# A helical minibinder against a Facklamia single-strand binding protein

## The starting design

The target is a single-strand binding protein family protein from Facklamia, possibly one domain of it, and the binder is a helical miniprotein of 85 residues.

Target sequence: MSEKFQYKGQVSYQKIIKASDPTLVLFKLKLIDHPLNPTNLIGKEFTALIARKALTFMFEVIIGDYILIYGHFNAKNQFITEKYLIEKRMPRSYEKIIKQLPPHKNL

Starting design: SLMESVDRFFDLLESGDYSAVRELLESLSPRDRLFLAGFLRIYLRARRFLRAIFPAGRARASIRKFLRIMRRMARRLVRRRERAQ

The two are predicted to dock like this:
């Protein structure tokens, strides 16, 4: 890996696609109108992966947040996120999260 | 302390005592409640994923492993927060 890129956008999707060894998260950014972004991709969803500190990413970043990402493309032309910065945070909601708890004990 | 709450929270998730999880979260300050709720969100997504791809026994084992990983991360973040004070 040799060339690095930066993109700026609003998170529109997050999914854990591997839970461990390592945790791997796929996310999407709707790219905003900004000089860092290629003009032809503005307003479109950009797909990225994060493995290094993927759980920290899931903890710190939610759908709707605006973030800057920095990384590289792998041999399969997938974007691998190395660093991120949250530029605007959407409100977090305890009530929304607690509603998702299962109503009964289980595994 | 927040560290004690983290350990209690993950013990309760591991045992599946979700009514006790709710009670614990309700007993905390708004700041600490949101901190742990962030981990609850990740847990619920990982649990859904693991239960979708594995048989019940393997799903339980995988969820337990994931909880250990999350607990280590949560403890690290609490220590970092305490150092920033």
């Amino acid at each position: 890996m040799s060339e690095k890129f930066q993109y700026k956008g609003q998170v529109s999707y997050q999914k854990i696609i591997k839970a461990s060894d390592p945790t791997l998260v796929l996310f999407k950014l709707k790219l905003i109108d900004h000089p860092l972004n290629p003009t032809n991709l503005i307003g479109k969803e950009f797909t990225a992966l994060i493995a290094r500190k993927a759980l920290t990413f899931m903890f710190e970043v939610i759908i709707g947040d605006y973030i800057l990402i920095y990384g590289h493309f792998n041999a399969k032309n997938q974007f691998i996120t190395e660093k991120y910065l949250i530029e605007k945070r959407m409100p977090r909601s305890y009530e929304k999260i607690i509603k998702q708890l299962p109503p009964h004990k289980n595994l | 302390s927040l560290m004690e709450s983290v350990d209690r929270f993950f013990d309760l998730l591991e045992s599946g005592d979700y009514s006790a999880v709710r009670e614990l979260l309700e007993s905390l300050s708004p700041r600490d409640r949101l901190f742990l709720a962030g981990f609850l969100r990740i847990y619920l997504r990982a649990r859904r994923f693991l239960r979708a791809i594995f048989p019940a026994g393997r799903a339980r084992a995988s969820i337990r492993k994931f909880l250990r990983i999350m607990r280590r991360m949560a403890r690290r973040l609490v220590r970092r927060r305490e150092r920033a004070q």

Helix 3 of the binder runs through the middle of the interface. Its Phe35, Phe39 and Ile42 gather around target Phe59, while its Arg41 hydrogen-bonds to target Gln14 and to the backbone of Met58 and Val61. On one side, helix 2 lies against the target's C-terminal segment, from Tyr94 to Pro102. On the other, helix 4 covers target Ala19, Leu55, Thr56 and Phe59.

All structures and effects described here are model predictions, and none has been tested experimentally. Each variant makes a single swap in the best design so far, the incumbent, and is compared with it.

## Helix 2 near target Leu101

With leucine in place of binder Val21, the design ranks about the same. Valine only grazes target Leu101, whereas the longer leucine rests against it. This extra hydrophobic contact brings no evident benefit, and the starting design remains the incumbent.

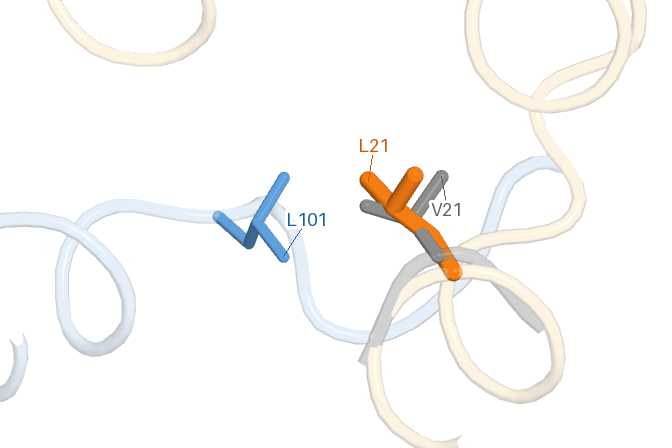
Leucine in place of binder Val21 beside target Leu101, with the old side chain in gray, the new one in orange and target residues in blue. The close-ups each come from a single predicted structure, whose polar contacts are dashed; the text follows the consensus of the predictions, so the two can differ.

Phenylalanine in place of binder Tyr18 is computed to be neutral. The ring keeps its contacts with target Leu101 and Pro102 and also reaches Asn106, which forms a backbone-to-backbone hydrogen bond with binder Gly16. Elsewhere, binder Lys65 loses its salt bridge to target Asp21. The tyrosine hydroxyl appears dispensable, but the swap is not kept.

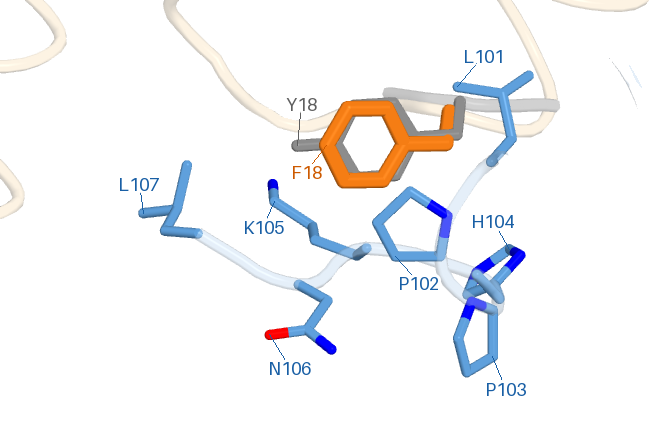
Phenylalanine in place of binder Tyr18, with target Leu101 through Leu107.

## Contacts with target Ala19, Tyr94 and their neighbors

Histidine in place of binder Leu50, on helix 3, is expected to hurt. Both side chains touch target Ala19, so the contacts alone do not explain the result. A polar imidazole may simply be a poorer partner than leucine for the alanine methyl group. Leu50 stays.

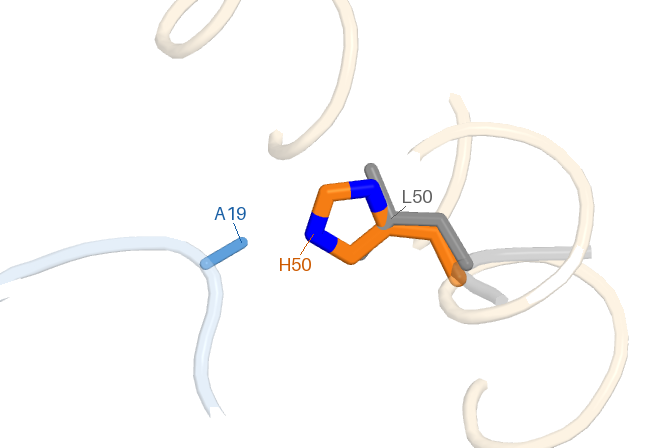
Histidine in place of binder Leu50, next to target Ala19.

Valine in place of binder Leu25, on helix 2, leaves predicted affinity essentially unchanged. Leucine lies against target Tyr94, while valine meets Ile98 instead, and binder Ala37 picks up a contact with Tyr94. The nonpolar contacts seem to be redistributed at little cost, and the incumbent stands.

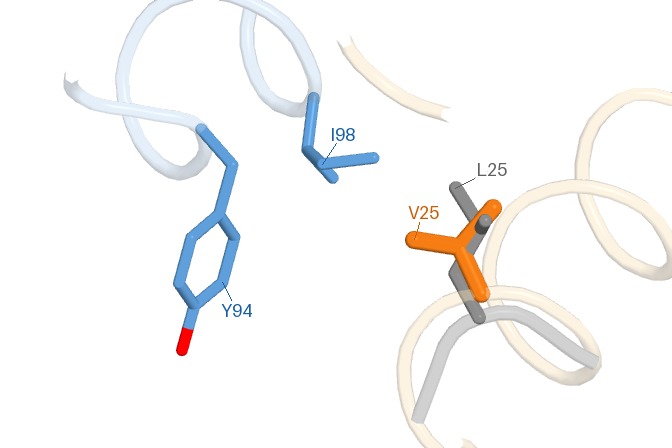
Valine in place of binder Leu25, with target Tyr94 and Ile98.

Glutamine in place of binder Phe49, on helix 3, is computed to be favorable. The phenyl ring lies across target Ile17, Lys18 and Ala19. Glutamine instead sits against Ile16, in a target strand, and hydrogen-bonds to its backbone. An amide can satisfy exposed backbone groups as a phenyl ring cannot, which plausibly explains the gain.

The surroundings adjust as well. Binder Arg45 gains a hydrogen bond to the backbone of target Gln14, binder Phe66 meets target Thr23, and binder Ile69 meets target Asp21, although the salt bridge from binder Lys65 to Asp21 is lost. This variant becomes the incumbent.

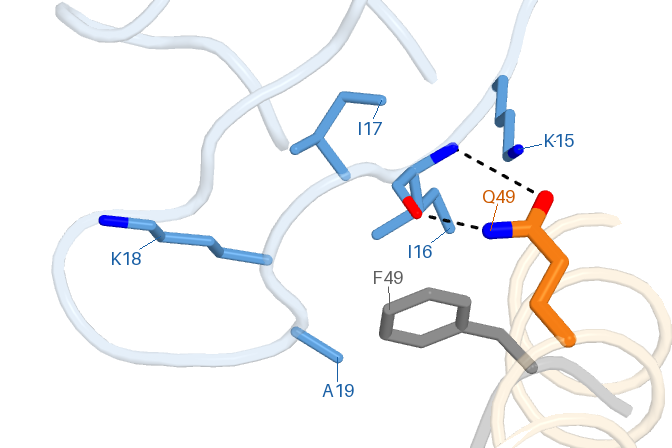
Glutamine in place of binder Phe49, alongside target Lys15 through Ala19.

## Helix 4

Arginine in place of binder Ala56 makes no appreciable difference to the ranking. Either residue only brushes target Leu107, at the chain's end, and the added charge finds no partner on the target. Alanine is retained.

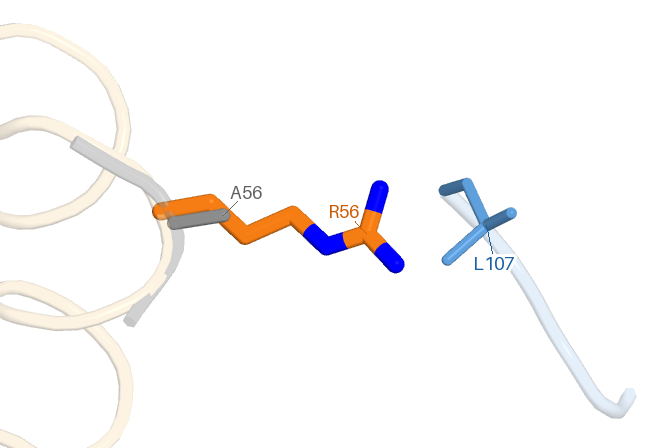
Arginine in place of binder Ala56, near target Leu107.

With threonine in place of binder Met73, predicted affinity increases. Methionine spans target Leu55, Thr56 and Phe59, whereas threonine touches only Leu55. Meanwhile, binder Arg80 forms a salt bridge with target Glu60, and binder Gln49 gains contact with target Lys15. The shorter side chain may let helix 4 settle into a position that permits the new charge pair, so losing some contacts need not be a setback. The swap is carried forward, giving an incumbent with both Gln49 and Thr73.

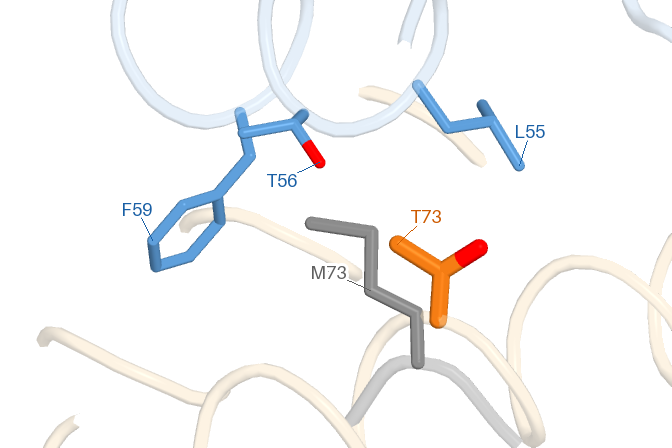
Threonine in place of binder Met73, with target Leu55, Thr56 and Phe59.

## Helices 1 and 2 along the target's C-terminal segment

Glutamine in place of binder Ser15, on helix 1, ranks level with the incumbent. The backbone hydrogen bond between serine and target Lys105 gives way to a glancing contact, suggesting that this bond contributes little. The swap is not adopted.

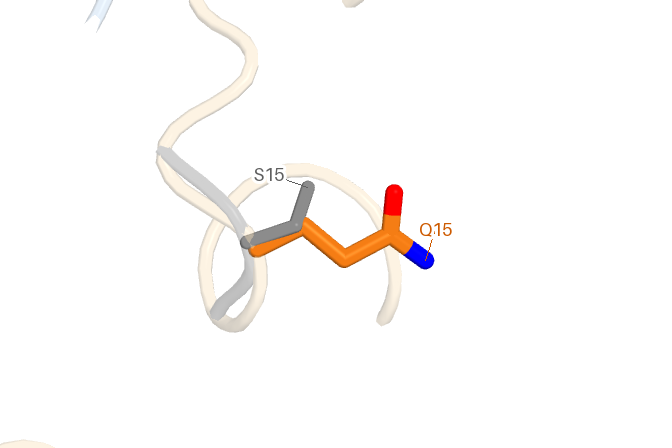
Glutamine in place of binder Ser15, with no target residue close enough to be drawn.

The variant with methionine in place of binder Arg22 ranks lower. Both residues on this helix 2 site lie against target Ile98 and Leu101. Binder Tyr18 gains contact with target His104, and the bond from binder Ser15 to target Lys105 disappears, but the preceding variant loses that bond without penalty. The contacts therefore offer no clear cause. Arginine, which is kept, may suit the site by combining a nonpolar stem with a tip that water can solvate.

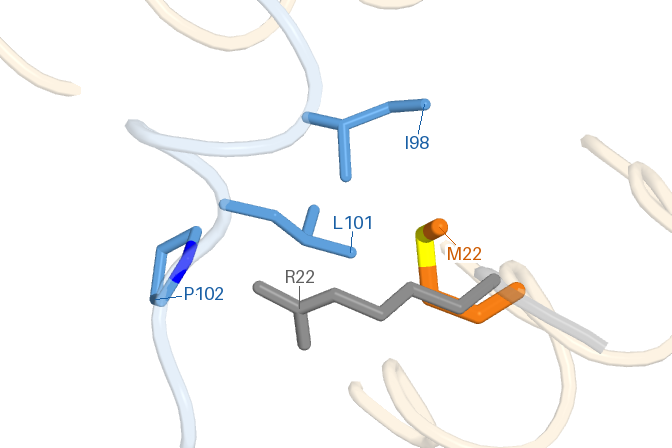
Methionine in place of binder Arg22, with target Ile98, Leu101 and Pro102.

Glutamate in place of binder Gly16, in the loop between these helices, is expected neither to help nor to hurt. Like glycine, it makes only marginal contact with target Lys105, and no salt bridge forms despite the opposite charges. Binder Ile42 gains target Leu55 as a neighbor, while binder Gln49 loses target Lys15. The incumbent is unchanged.

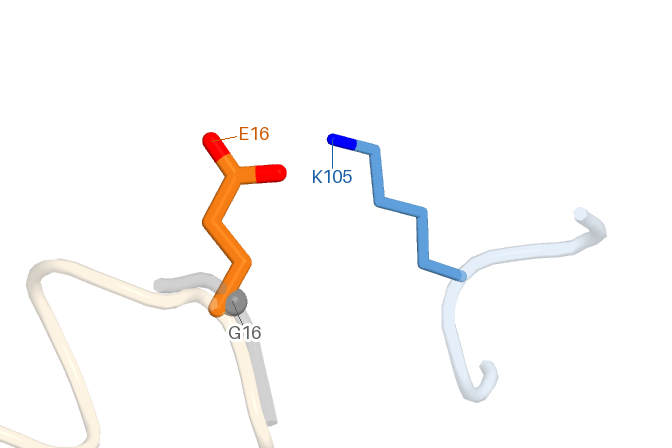
Glutamate in place of binder Gly16, near target Lys105.

## Helix 3 against the target's helices

Leucine in place of binder Ile42 is computed to be strongly unfavorable. Isoleucine sits against target Met58 and Phe59, and leucine keeps both while adding Leu55. However, binder Arg41 loses its hydrogen bond to target Gln14, binder Ser15 loses its bond to target Lys105, and binder Gln49 parts from target Lys15. The isomers differ in where they branch, so the likely problem is shape: leucine may disturb the seating of helix 3 and the neighboring arginine. Ile42 is retained.

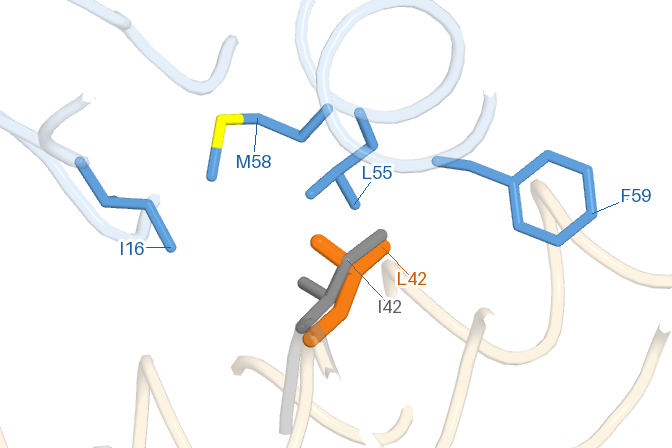
Leucine in place of binder Ile42, with target Ile16, Leu55, Met58 and Phe59.

Valine in place of binder Leu40 has little effect on predicted affinity. The smaller residue still meets target Ile97 and Leu101 but no longer reaches Ile98. Binder Arg22 also leaves Ile98 and gains a hydrogen bond to the backbone of Leu101, while the binder's Ser15 bond to target Lys105 and Gln49 contact with target Lys15 lapse. The site appears to tolerate a smaller hydrophobic group, though leucine stays.

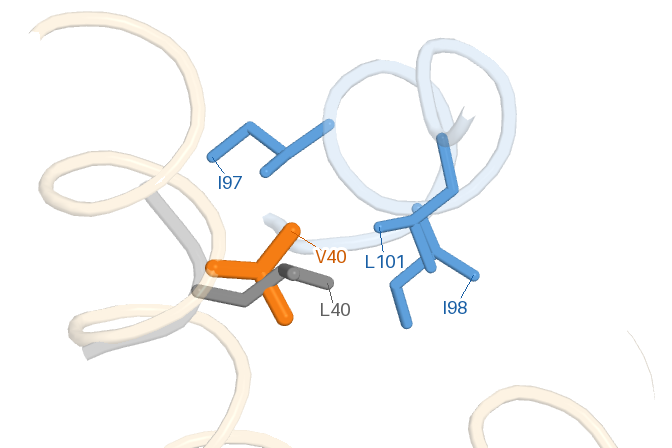
Valine in place of binder Leu40, with target Ile97, Ile98 and Leu101.

With valine in place of binder Arg33, the ranking holds steady. Valine rests on target Tyr94 as arginine does, which suggests that this contact needs no charge. Binder Ser15, Arg22 and Arg41 lose their contacts with target Lys105, Ile98 and Ile62, respectively, at no apparent cost. The swap is not carried forward.

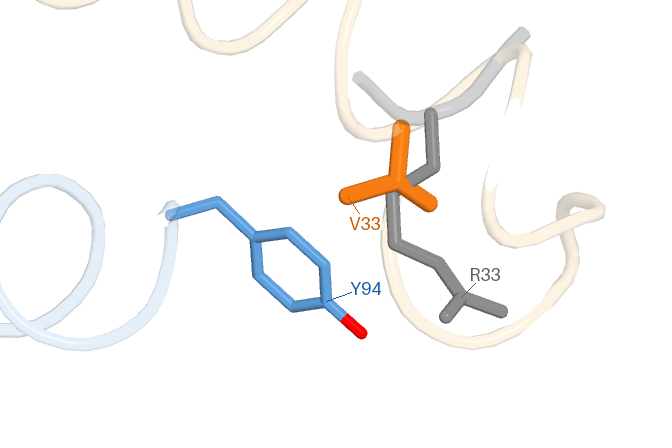
Valine in place of binder Arg33, against target Tyr94.

Predicted affinity decreases sharply with threonine in place of binder Ile42. Isoleucine's packing against target Met58 and Phe59 shrinks to slight contact with those residues and Leu55. Binder Ile69 shifts from target Ser20 and Asp21 to Leu55, binder Phe66 leaves target Thr23, and binder Ala37 gains target Ile97. Threonine branches like isoleucine but is smaller and polar, so it probably underfills this hydrophobic site. Taken with the leucine variant, this suggests that both shape and nonpolar bulk matter, and Ile42 again stays.

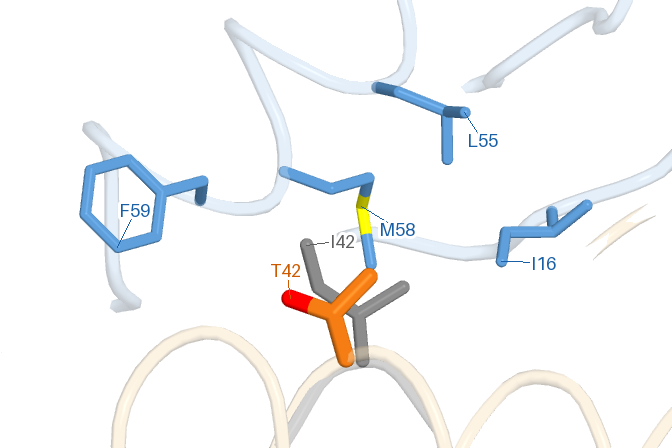
Threonine in place of binder Ile42, with target Ile16, Leu55, Met58 and Phe59.

Alanine in place of binder Arg33 is computed to be about neutral. Even a methyl group maintains contact with target Tyr94, consistent with the valine result. Binder Arg76 gains a hydrogen bond to target Thr56, and binder Ser15 loses its bond to target Lys105. The incumbent keeps its arginine.

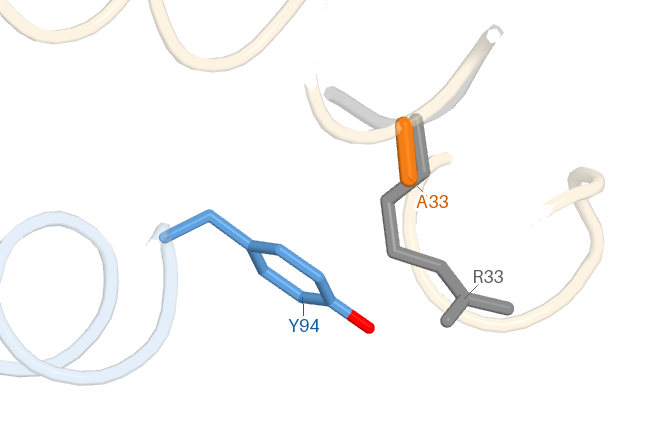
Alanine in place of binder Arg33, against target Tyr94.

Leucine in place of binder Ala37 ranks alongside the incumbent. It extends alanine's contact with target Tyr94 to include Ile98. Binder Arg41 gains contact with Tyr94 but loses target Ile62 and its hydrogen bond to the backbone of Val61. Farther away, binder Arg60 meets target Leu107 and the bond from binder Ser15 to target Lys105 is lost. The gains and losses may offset each other, and alanine remains.

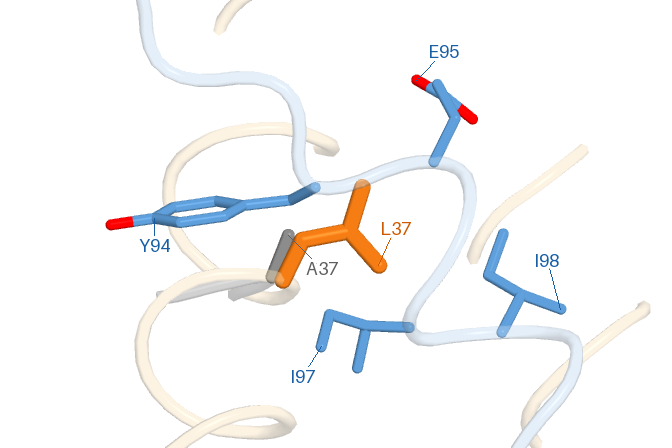
Leucine in place of binder Ala37, with target Tyr94, Glu95, Ile97 and Ile98.

## The resulting complex

The best design overall carries glutamine in place of Phe49 and threonine in place of Met73. It ranks higher than the starting design, and its interface is predicted with confidence.

Final design: SLMESVDRFFDLLESGDYSAVRELLESLSPRDRLFLAGFLRIYLRARRQLRAIFPAGRARASIRKFLRIMRRTARRLVRRRERAQ

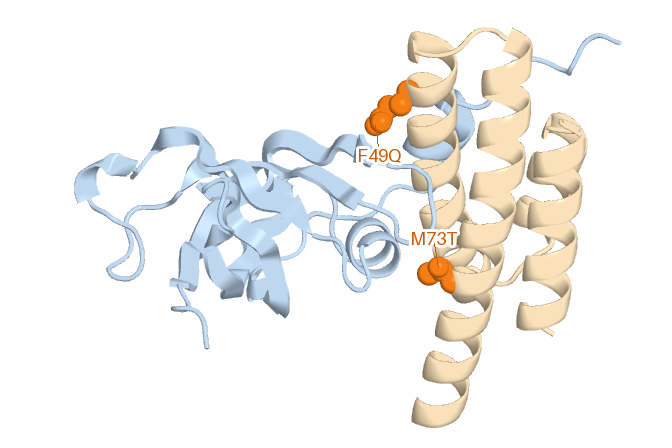
The whole final complex, with the target in pale blue, the binder in pale orange and the side chains that differ from the start as orange spheres.

## What this target wants from a binder

The predictions favor a closely fitted hydrophobic center over target Leu55, Met58 and Phe59. Binder position 42 is the most sensitive site examined and prefers isoleucine to both leucine and threonine. Binder Phe35, Phe39, Phe66 and Leu77 add nonpolar contacts here, and Arg41 supplies hydrogen bonds, although none of these is varied directly.

Around that center, the predictions favor glutamine at binder position 49 to bond with the backbone of target Ile16, and leucine at position 50 against target Ala19. At position 73, compact threonine is preferred to methionine and is accompanied by a salt bridge from binder Arg80 to target Glu60.

The target's C-terminal segment appears more forgiving. Binder positions 18, 21, 25, 33, 37 and 40 accept the nonpolar alternatives tried without a predicted gain, as positions 15, 16 and 56 accept polar or charged ones. Position 22 is the exception and favors arginine. The swaps to avoid, by these predictions, are leucine or threonine at 42, histidine at 50 and methionine at 22, and added bulk should not be assumed to help merely because it touches more of the target.